The target is the transcription elongation factor GreA from the PVC group of bacteria, possibly a single domain of it: MEFLTAEEKAQLEAKLAAAKAKRPEFSERIAEARALGDLKENAEYHAAREDQGMNEAEIRRLEEKLSNAKVVNQDHVPTDVVFLGATVKLREVDSGDEELYRLVGEATGSIHDEIVEVTATSPMGESLMKARVGETIRVDAPRGTIRFEIIEIV

The starting design is a 94-residue minibinder: NKKLIKVLKKRIYVLEIELERAGKELKKEFKKEKKEAAKKKDDDDDDDDDDDEEDFDKEFDDWLNSDKFMPDRFRYRFLKKLIEKHEKELKELQ

Predicted complex (target, then binder):
């Protein structure tokens, strides 16, 4: 079972609709490329087919994620408890490094806000969910257990 | 751009932790499917004690890319693509 905020669900629904709306564009590119002749040596045809395949794979992924998602929110969550959608300051115990992390239902890949996204289904996200400010969480990583102290919820 | 480099490195690291666990869970599921398929061949395994790591990895990769529906395969491939994207971004900043 996967969790999404209402905002995340809406964003994923819009992303799915946009991907579906691109289907005619790929069909047109494929048709134009076919008009140029020999399909075996047609680089534009093969690129268009590859792009179509990637778009269809993304549609499949989004449909699956949305069908398995439960929408949750932070209403009635105490202000010192980490929940989906929260941005938290964590200190890695061994290094002393502090960074901002955001607990998300779906990683966007954006780096411009300088916040490290952590999905709720990841080992780190599972440890963060419902943890309290001041707690130290443990995350099992390939290189050993990593400890993070929850400093504050922003 | 030192802050962005630091954030990207942390994000890749967090994603790699997620990917590794997702991969372990998928490998467990793949092994379970192989074992269930082998059940019908009379569960005598005296000639099947060699878990060739290279053959397993190839079979696992073929299974990952098959057309069979499995939600966790889409998530696993998405994570790999996101890591690749961030690694490219990191190279461009360095």
């Amino acid at each position: 079972m996967e969790f999404l905020t209402a905002e995340e669900k809406a964003q994923l629904e819009a992303k799915l609709a946009a991907a579906k709306a691109k289907r005619p564009e790929f069909s047109e590119r494929i048709a134009e490329a076919r008009a140029l002749g020999d399909l075996k040596e047609n680089a534009e045809y093969h690129a268009a087919r590859e792009d179509q395949g990637m778009n269809e794979a993304e549609i499949r992924r989004l449909e699956e994620k949305l069908s398995n998602a439960k929408v949750v929110n932070q209403d009635h969550v105490p202000t010192d408890v980490v929940f989906l959608g929260a941005t938290v300051k964590l200190r890695e115990v061994d290094s002393g490094d502090e960074e901002l992390y955001r607990l998300v239902g779906e990683a966007t890949g954006s780096i411009h806000d300088e916040i490290v996204e952590v999905t709720a289904t990841s080992p780190m996200g599972e440890s963060l969910m419902k943890a309290r400010v001041g707690e130290t969480i443990r995350v099992d990583a390939p290189r050993g257990t990593i400890r993070f102290e929850i400093i504050e919820i922003v | 751009n030192k802050k962005l480099i630091k954030v990207l490195k942390k994000r890749i690291y967090v994603l790699e932790i997620e990917l590794e666990r997702a991969g372990k869970e998928l490998k467990k599921e793949f092994k379970k499917e192989k074992k269930e398929a082998a059940k019908k061949k009379d569960d005598d395994d005296d000639d099947d004690d060699d878990d060739d790591e290279e053959d397993f990895d190839k079979e696992f990769d073929d299974w990952l890319n098959s057309d069979k529906f499995m939600p966790d395969r889409f998530r696993y491939r998405f994570l790999k693509k996101l890591i690749e994207k961030h690694e490219k971004e990191l190279k461009e900043l360095q």

The binder's first helix lies along target strands and loops that offer acidic residues (E92, D97, E99, D113, E114) and nonpolar ones (V116, V118, V139, A141, P142, I146). Its third helix and the preceding loop face the target helix bearing R60, R61 and E64, and reach the target loop around G109. All structures and binding outcomes here are computed, not measured. Each variant is made from the best design so far, the working design, and replaces it only if predicted to be better.

The first variant combines E18L and E20R. Binder E18 hydrogen-bonds to target T119 and lies against S122 and P123, while binder E20 rests on target P142. According to the prediction, the pair makes the binder much worse at holding the target. No reliable bound arrangement emerges. Leucine cannot form the hydrogen bond, and arginine brings positive charge near target R143, so either could be responsible.

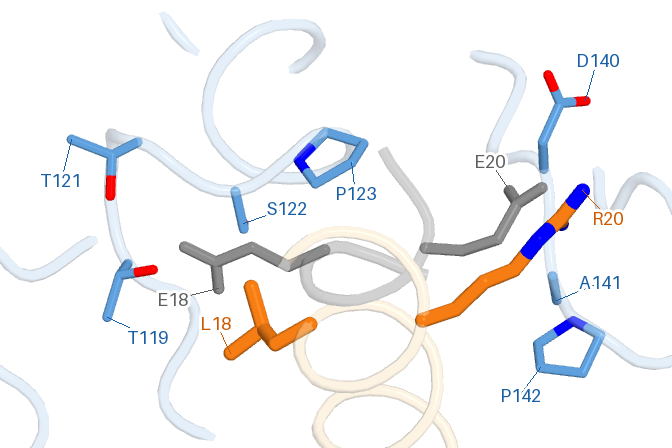
E18L and E20R near target T119, S122, P123 and P142, with old side chains gray, new ones orange and target residues blue. These views use one predicted model apiece and draw its polar contacts as dashes; some don't hold up in repeat predictions, and the text doesn't count them.

E20N and H86G alter the binder residues touching target P142 and G109, respectively. With these mutations, the predicted affinity stays about where it was. Asparagine still meets P142, whereas glycine makes no lasting contact. Neither the charge at 20 nor the ring at 86 seems essential, and the working design is unchanged.

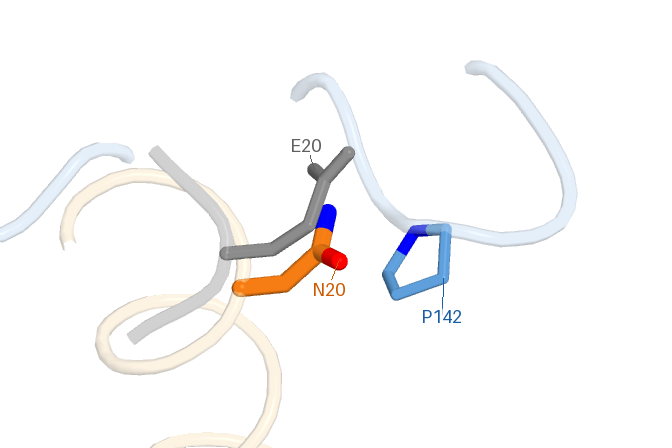
E20N beside target P142.

R21T is paired with P71Y. Binder R21 hydrogen-bonds to the backbone of target T121, lies against P123 and forms a salt bridge with E126; binder P71 touches target E64. The variant is predicted to be a strongly affinity-reducing change. Threonine keeps only the P123 contact, while tyrosine reaches target E2, E64 and K65. The short, branched threonine may suit the helix poorly, or the bulky tyrosine may displace the third helix; their effects cannot be separated.

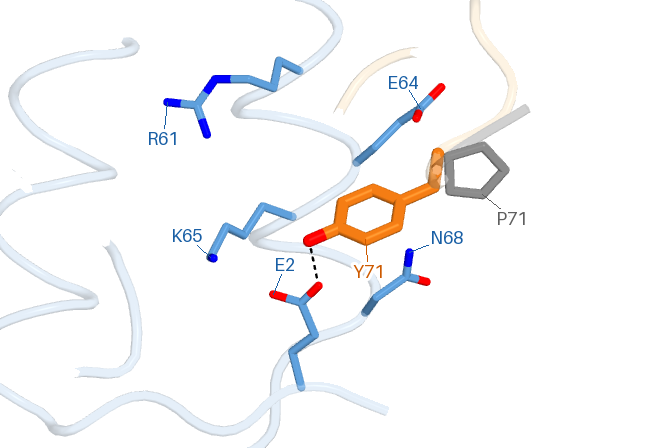
P71Y among target E2, R61, E64 and K65.

R11K changes a binder arginine that hydrogen-bonds to the backbone of target S110 and leans on V116 and E117. With this mutation, the modelled binder appears to bind more tightly, and it becomes the working design. Lysine hydrogen-bonds to the backbone of target S110, I111 and D113, forms a salt bridge with D113 and still touches V116. The charge is the same, so the likely advantage is shape: a compact ammonium group can nestle among backbone oxygens where a broad, flat guanidinium fits less well.

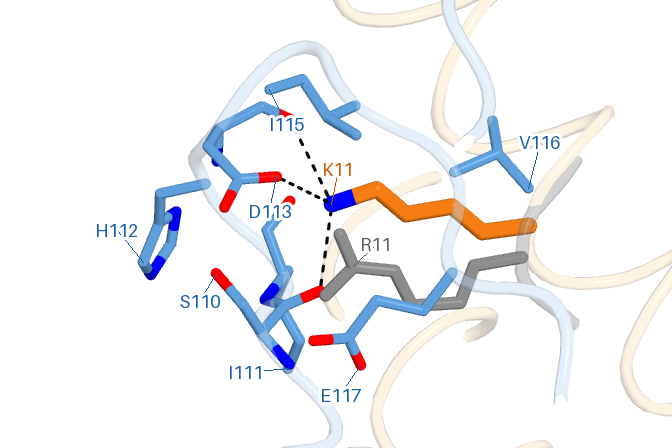
R11K at the target loop containing S110, I111 and D113.

D52R reverses the charge of a binder loop residue with no persistent target contact. According to the prediction, it makes the binder no better or worse at holding the target. Arginine finds no partner either, probably because the position is too remote, and it is not kept.

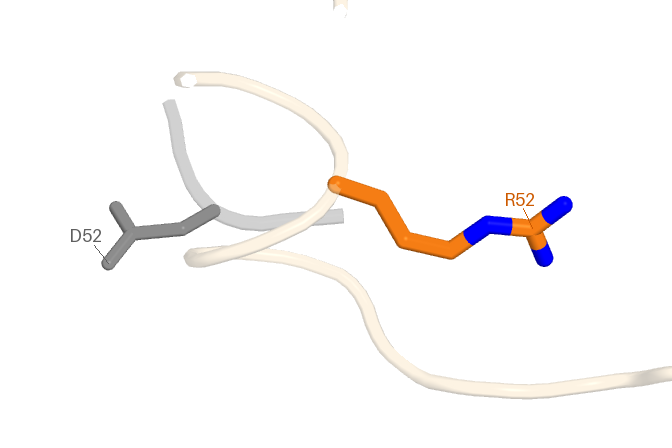
D52R, with no target residue close enough to be drawn.

L82V shortens a residue of the binder's third helix that rests on target G109. The computed affinity remains about the same. Valine only grazes G109, which suggests that this contact contributes little. The working design retains leucine.

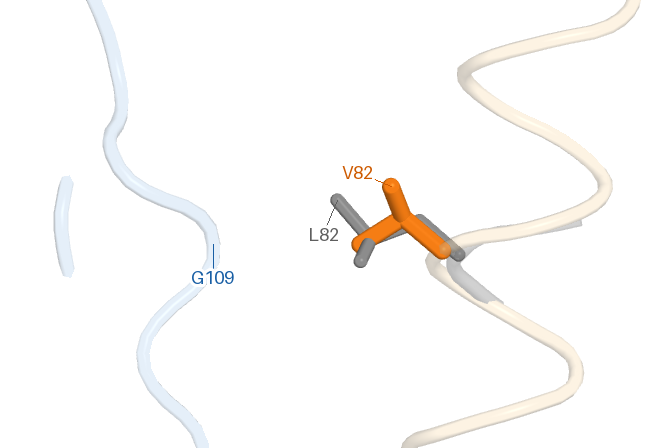
L82V opposite target G109.

K10Y and I17E both fall in the first helix. Binder K10 forms salt bridges with target E92 and D97 and touches E99; binder I17 sits against target P123, V139 and A141. This is predicted to be a severely affinity-reducing change, and the model cannot place the binder with confidence. One mutation removes a positive charge from an acidic patch and the other puts a carboxylate on a nonpolar one. Either mismatch could explain the result.

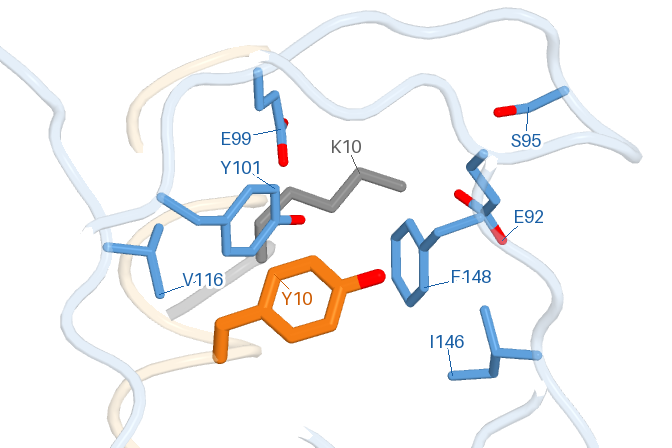
K10Y near target E92, E99, Y101 and V116.

L4F and R21Y replace binder L4, now touching target H112, and binder R21, with its links to target T121, P123 and E126. The modelled binder appears to bind about as tightly, so neither is adopted. Phenylalanine contacts target I111 and H112, and tyrosine keeps only P123. Arginine's polar bonds therefore seem dispensable when a large side chain remains at 21, although the phenylalanine could be compensating.

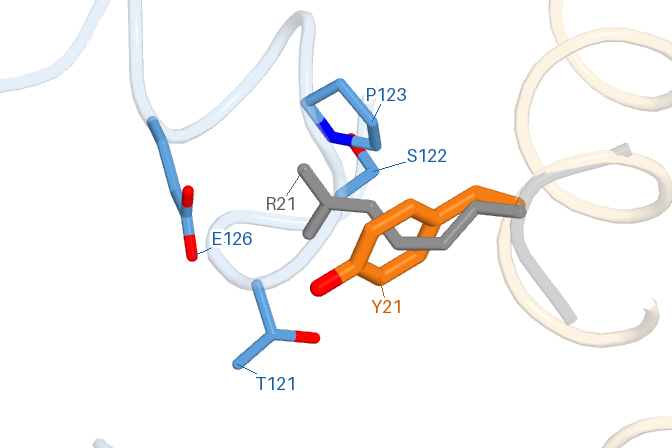
R21Y near target T121, P123 and E126.

E20Q is combined with L82V, at the binder positions that meet target P142 and G109. According to the prediction, the binder holds the target about as well as before. Glutamine stays on P142, while valine loses steady contact. Both positions again look tolerant, and the working design stands.

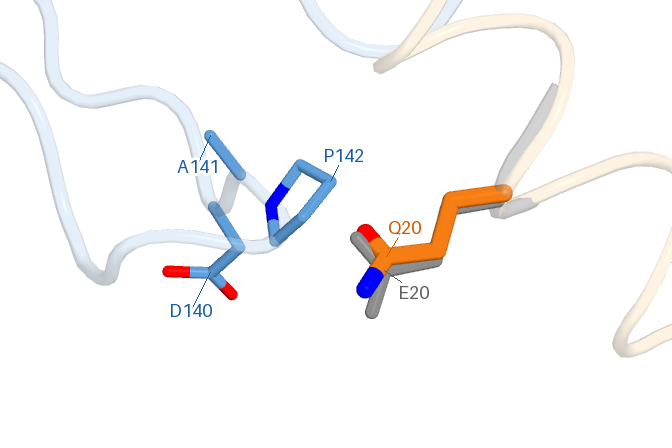
E20Q beside target A141 and P142.

K3R and F74L lie at opposite ends of the interface. Binder K3 hydrogen-bonds to the backbone of target E98 and forms a salt bridge with E99; binder F74 lies against target A57 and R61. With the two mutations, the predicted affinity rises, and both enter the working design. Arginine bridges target E99 and E114, leucine keeps the R61 contact, and binder F78 now touches target R61 and E106. The guanidinium may suit a place between two carboxylates, or the smaller leucine may let the third helix settle, but neither can be credited alone.

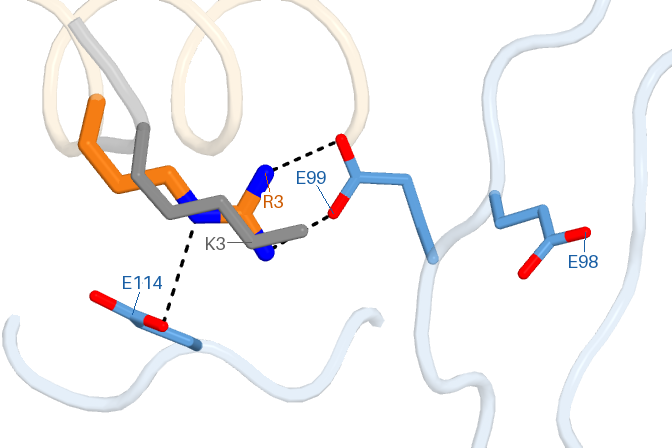
K3R among target E98, E99 and E114.

K11D is paired with E18D. Binder K11 engages the backbone of target S110 and D113, the D113 carboxylate and V116; binder E18 hydrogen-bonds to target T119 and touches S122. The variant is a predicted affinity-reducing change. Aspartate at 18 preserves the hydrogen bond, but aspartate at 11 keeps only the V116 contact. The charge reversal is the likelier cause, since a carboxylate cannot donate hydrogen bonds to backbone oxygens and would repel target D113.

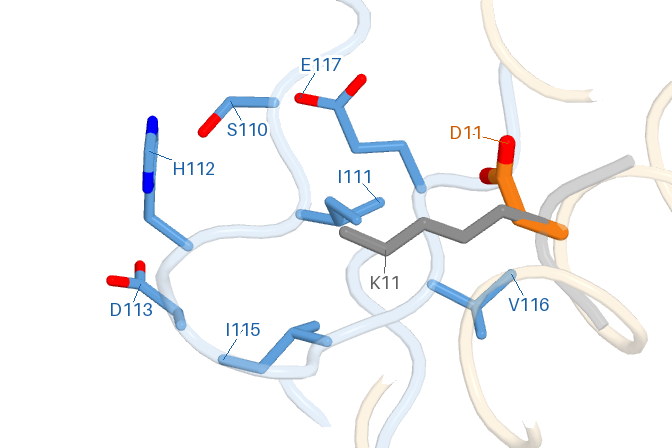
K11D near target S110, D113 and V116.

K68G changes a binder loop residue with no stable target contact, and F78Q changes the binder ring resting on target R61 and E106. With both, the modelled binder appears to bind more tightly, and they are carried forward. Glutamine hydrogen-bonds to target E58 and R61. Glycine makes no steady contact, but its neighbor F69 moves from the side of target R60 onto G53, M54 and A57. An amide that both donates and accepts hydrogen bonds plausibly suits this charged surface, and a more flexible loop may also help.

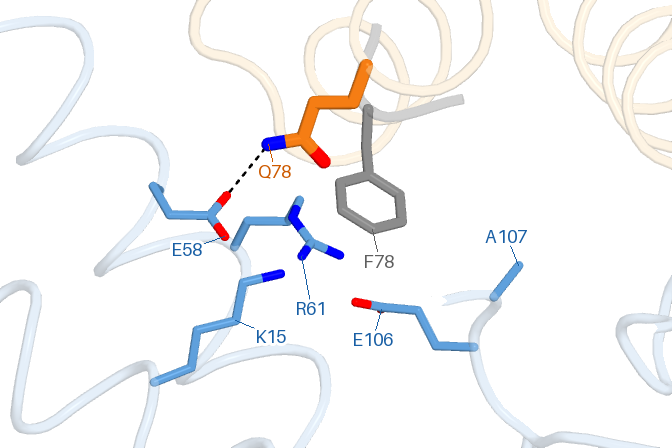
F78Q among target E58, R61 and E106.

E18Q and E20D alter binder E18, hydrogen-bonded to target T119, and binder E20, resting on target P142. According to the prediction, they make the binder worse at holding the target. Aspartate still touches P142, but glutamine loses T119 and meets only S122, and several third-helix contacts also disappear. As position 20 has accepted other substitutions, suspicion falls on 18.

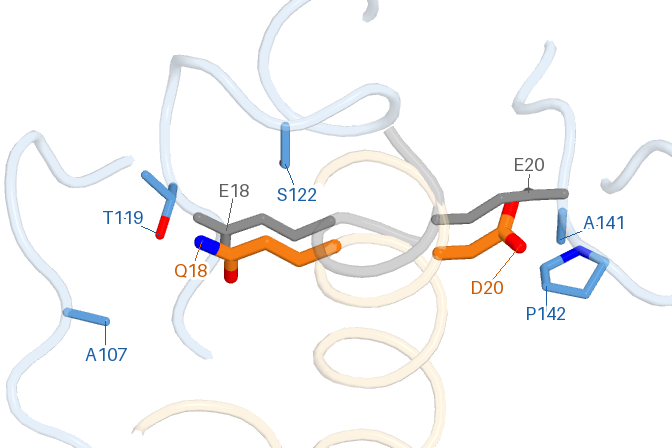
E18Q and E20D near target T119, S122 and P142.

R75Q replaces a binder arginine that forms a salt bridge with target E106, hydrogen-bonds to the backbone of A107 and lies against R61 despite their like charges. With this mutation, the predicted affinity falls. Glutamine retains only the R61 contact. The links to E106 and A107 apparently outweigh any repulsion, and the shorter, neutral side chain does not replace them.

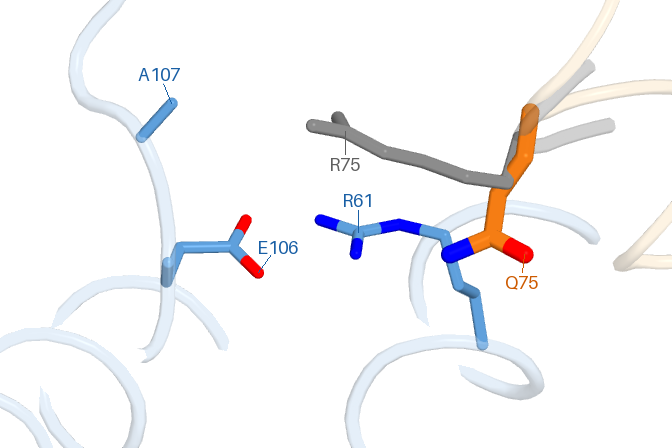
R75Q near target R61, E106 and A107.

E18Q is next combined with D61K. Binder E18 contacts target T119 and S122, whereas binder D61, in the second helix, has no lasting target contact. This variant is predicted to be an affinity-reducing change. Lysine remains unengaged, glutamine again loses T119, and the contact between binder R75 and target E106 again weakens. Two similar results sharing E18Q suggest that the carboxylate, a stronger hydrogen-bond acceptor than an amide, helps seat the binder, although the mutation is never tested alone.

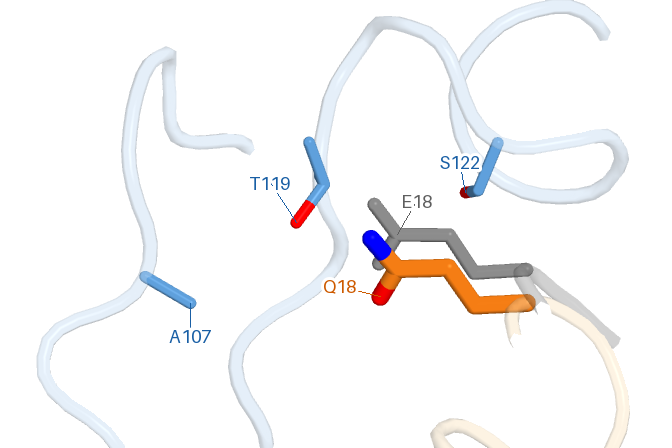
E18Q near target T119 and S122.

Y13Q and K85D replace binder Y13, which covers target A141, R143 and I146, and binder K85, which touches target I111. The modelled binder appears to bind about as tightly, and the working design is retained. Glutamine keeps only I146, and aspartate just brushes I111. The lost contacts may be peripheral, but they do not explain why so little changes.

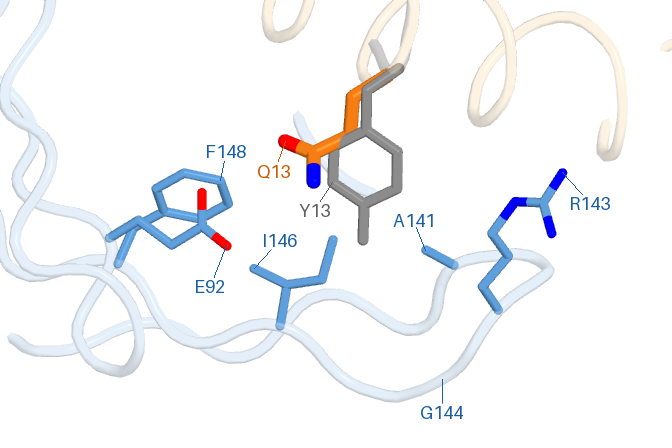
Y13Q near target A141, R143 and I146.

L4I is paired with F69Y. Binder L4 now scarcely reaches target I111, while binder F69 lies on target G53, M54 and A57 and has a backbone hydrogen bond to R60. According to the prediction, the binder is no better or worse at holding the target, so neither mutation is kept. Isoleucine makes no steady contact. Tyrosine covers the same three residues without the R60 bond, suggesting that the ring is what matters here.

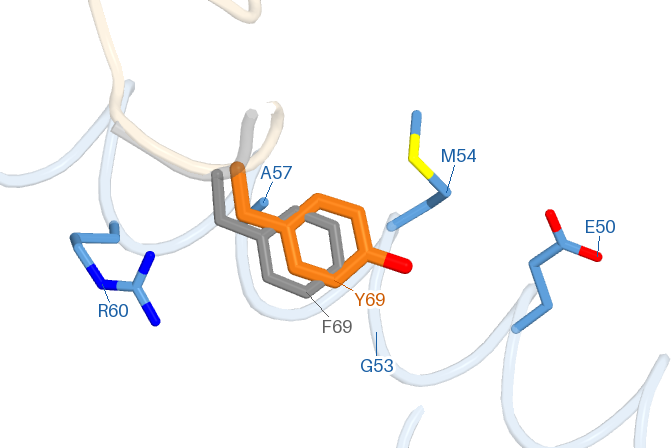
F69Y against target G53, M54 and A57.

The best design overall carries K3R, R11K, K68G, F74L and F78Q. It has a confidently modelled interface and is predicted to bind far better than the starting design: NKRLIKVLKKKIYVLEIELERAGKELKKEFKKEKKEAAKKKDDDDDDDDDDDEEDFDKEFDDWLNSDGFMPDRLRYRQLKKLIEKHEKELKELQ

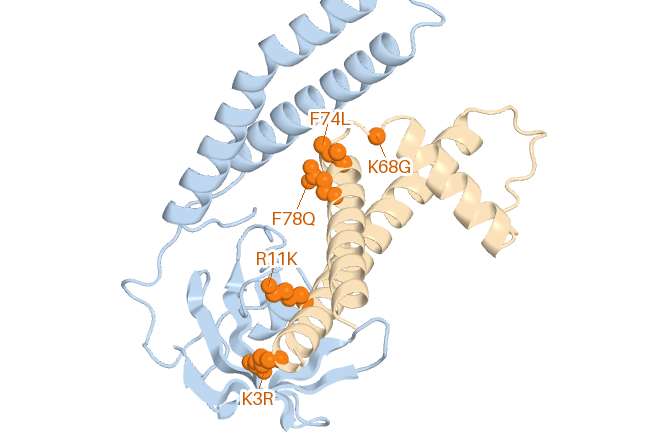
The whole final complex, with the target pale blue, the binder pale orange and the side chains that differ from the start as orange spheres.

The predictions favor a first helix that matches the target patch by patch. Positive side chains at binder positions 3, 10 and 11 meet the acidic residues, with the clearest evidence for lysine at 11, which fits the target's S110 to D113 loop. Binder V14 and I17 cover the nonpolar surface, and glutamate at 18 bonds to target T119. On the other side of the interface, they favor arginine at 75 for target E106 and A107, and an aromatic ring at 69 over target G53, M54 and A57. Leucine at 74, glutamine at 78 and glycine at 68 belong to favored pairs, as does arginine at 3, so their individual worth is uncertain.

Binder positions 4, 13, 52, 82, 85 and 86 tolerate the substitutions tried, and 20 accepts neutral amides. The predictions argue against glutamine at 75 and, on evidence from paired mutations, against an acid at 11 or 17, loss of the charge at 10 or 18, and threonine at 21 together with tyrosine at 71.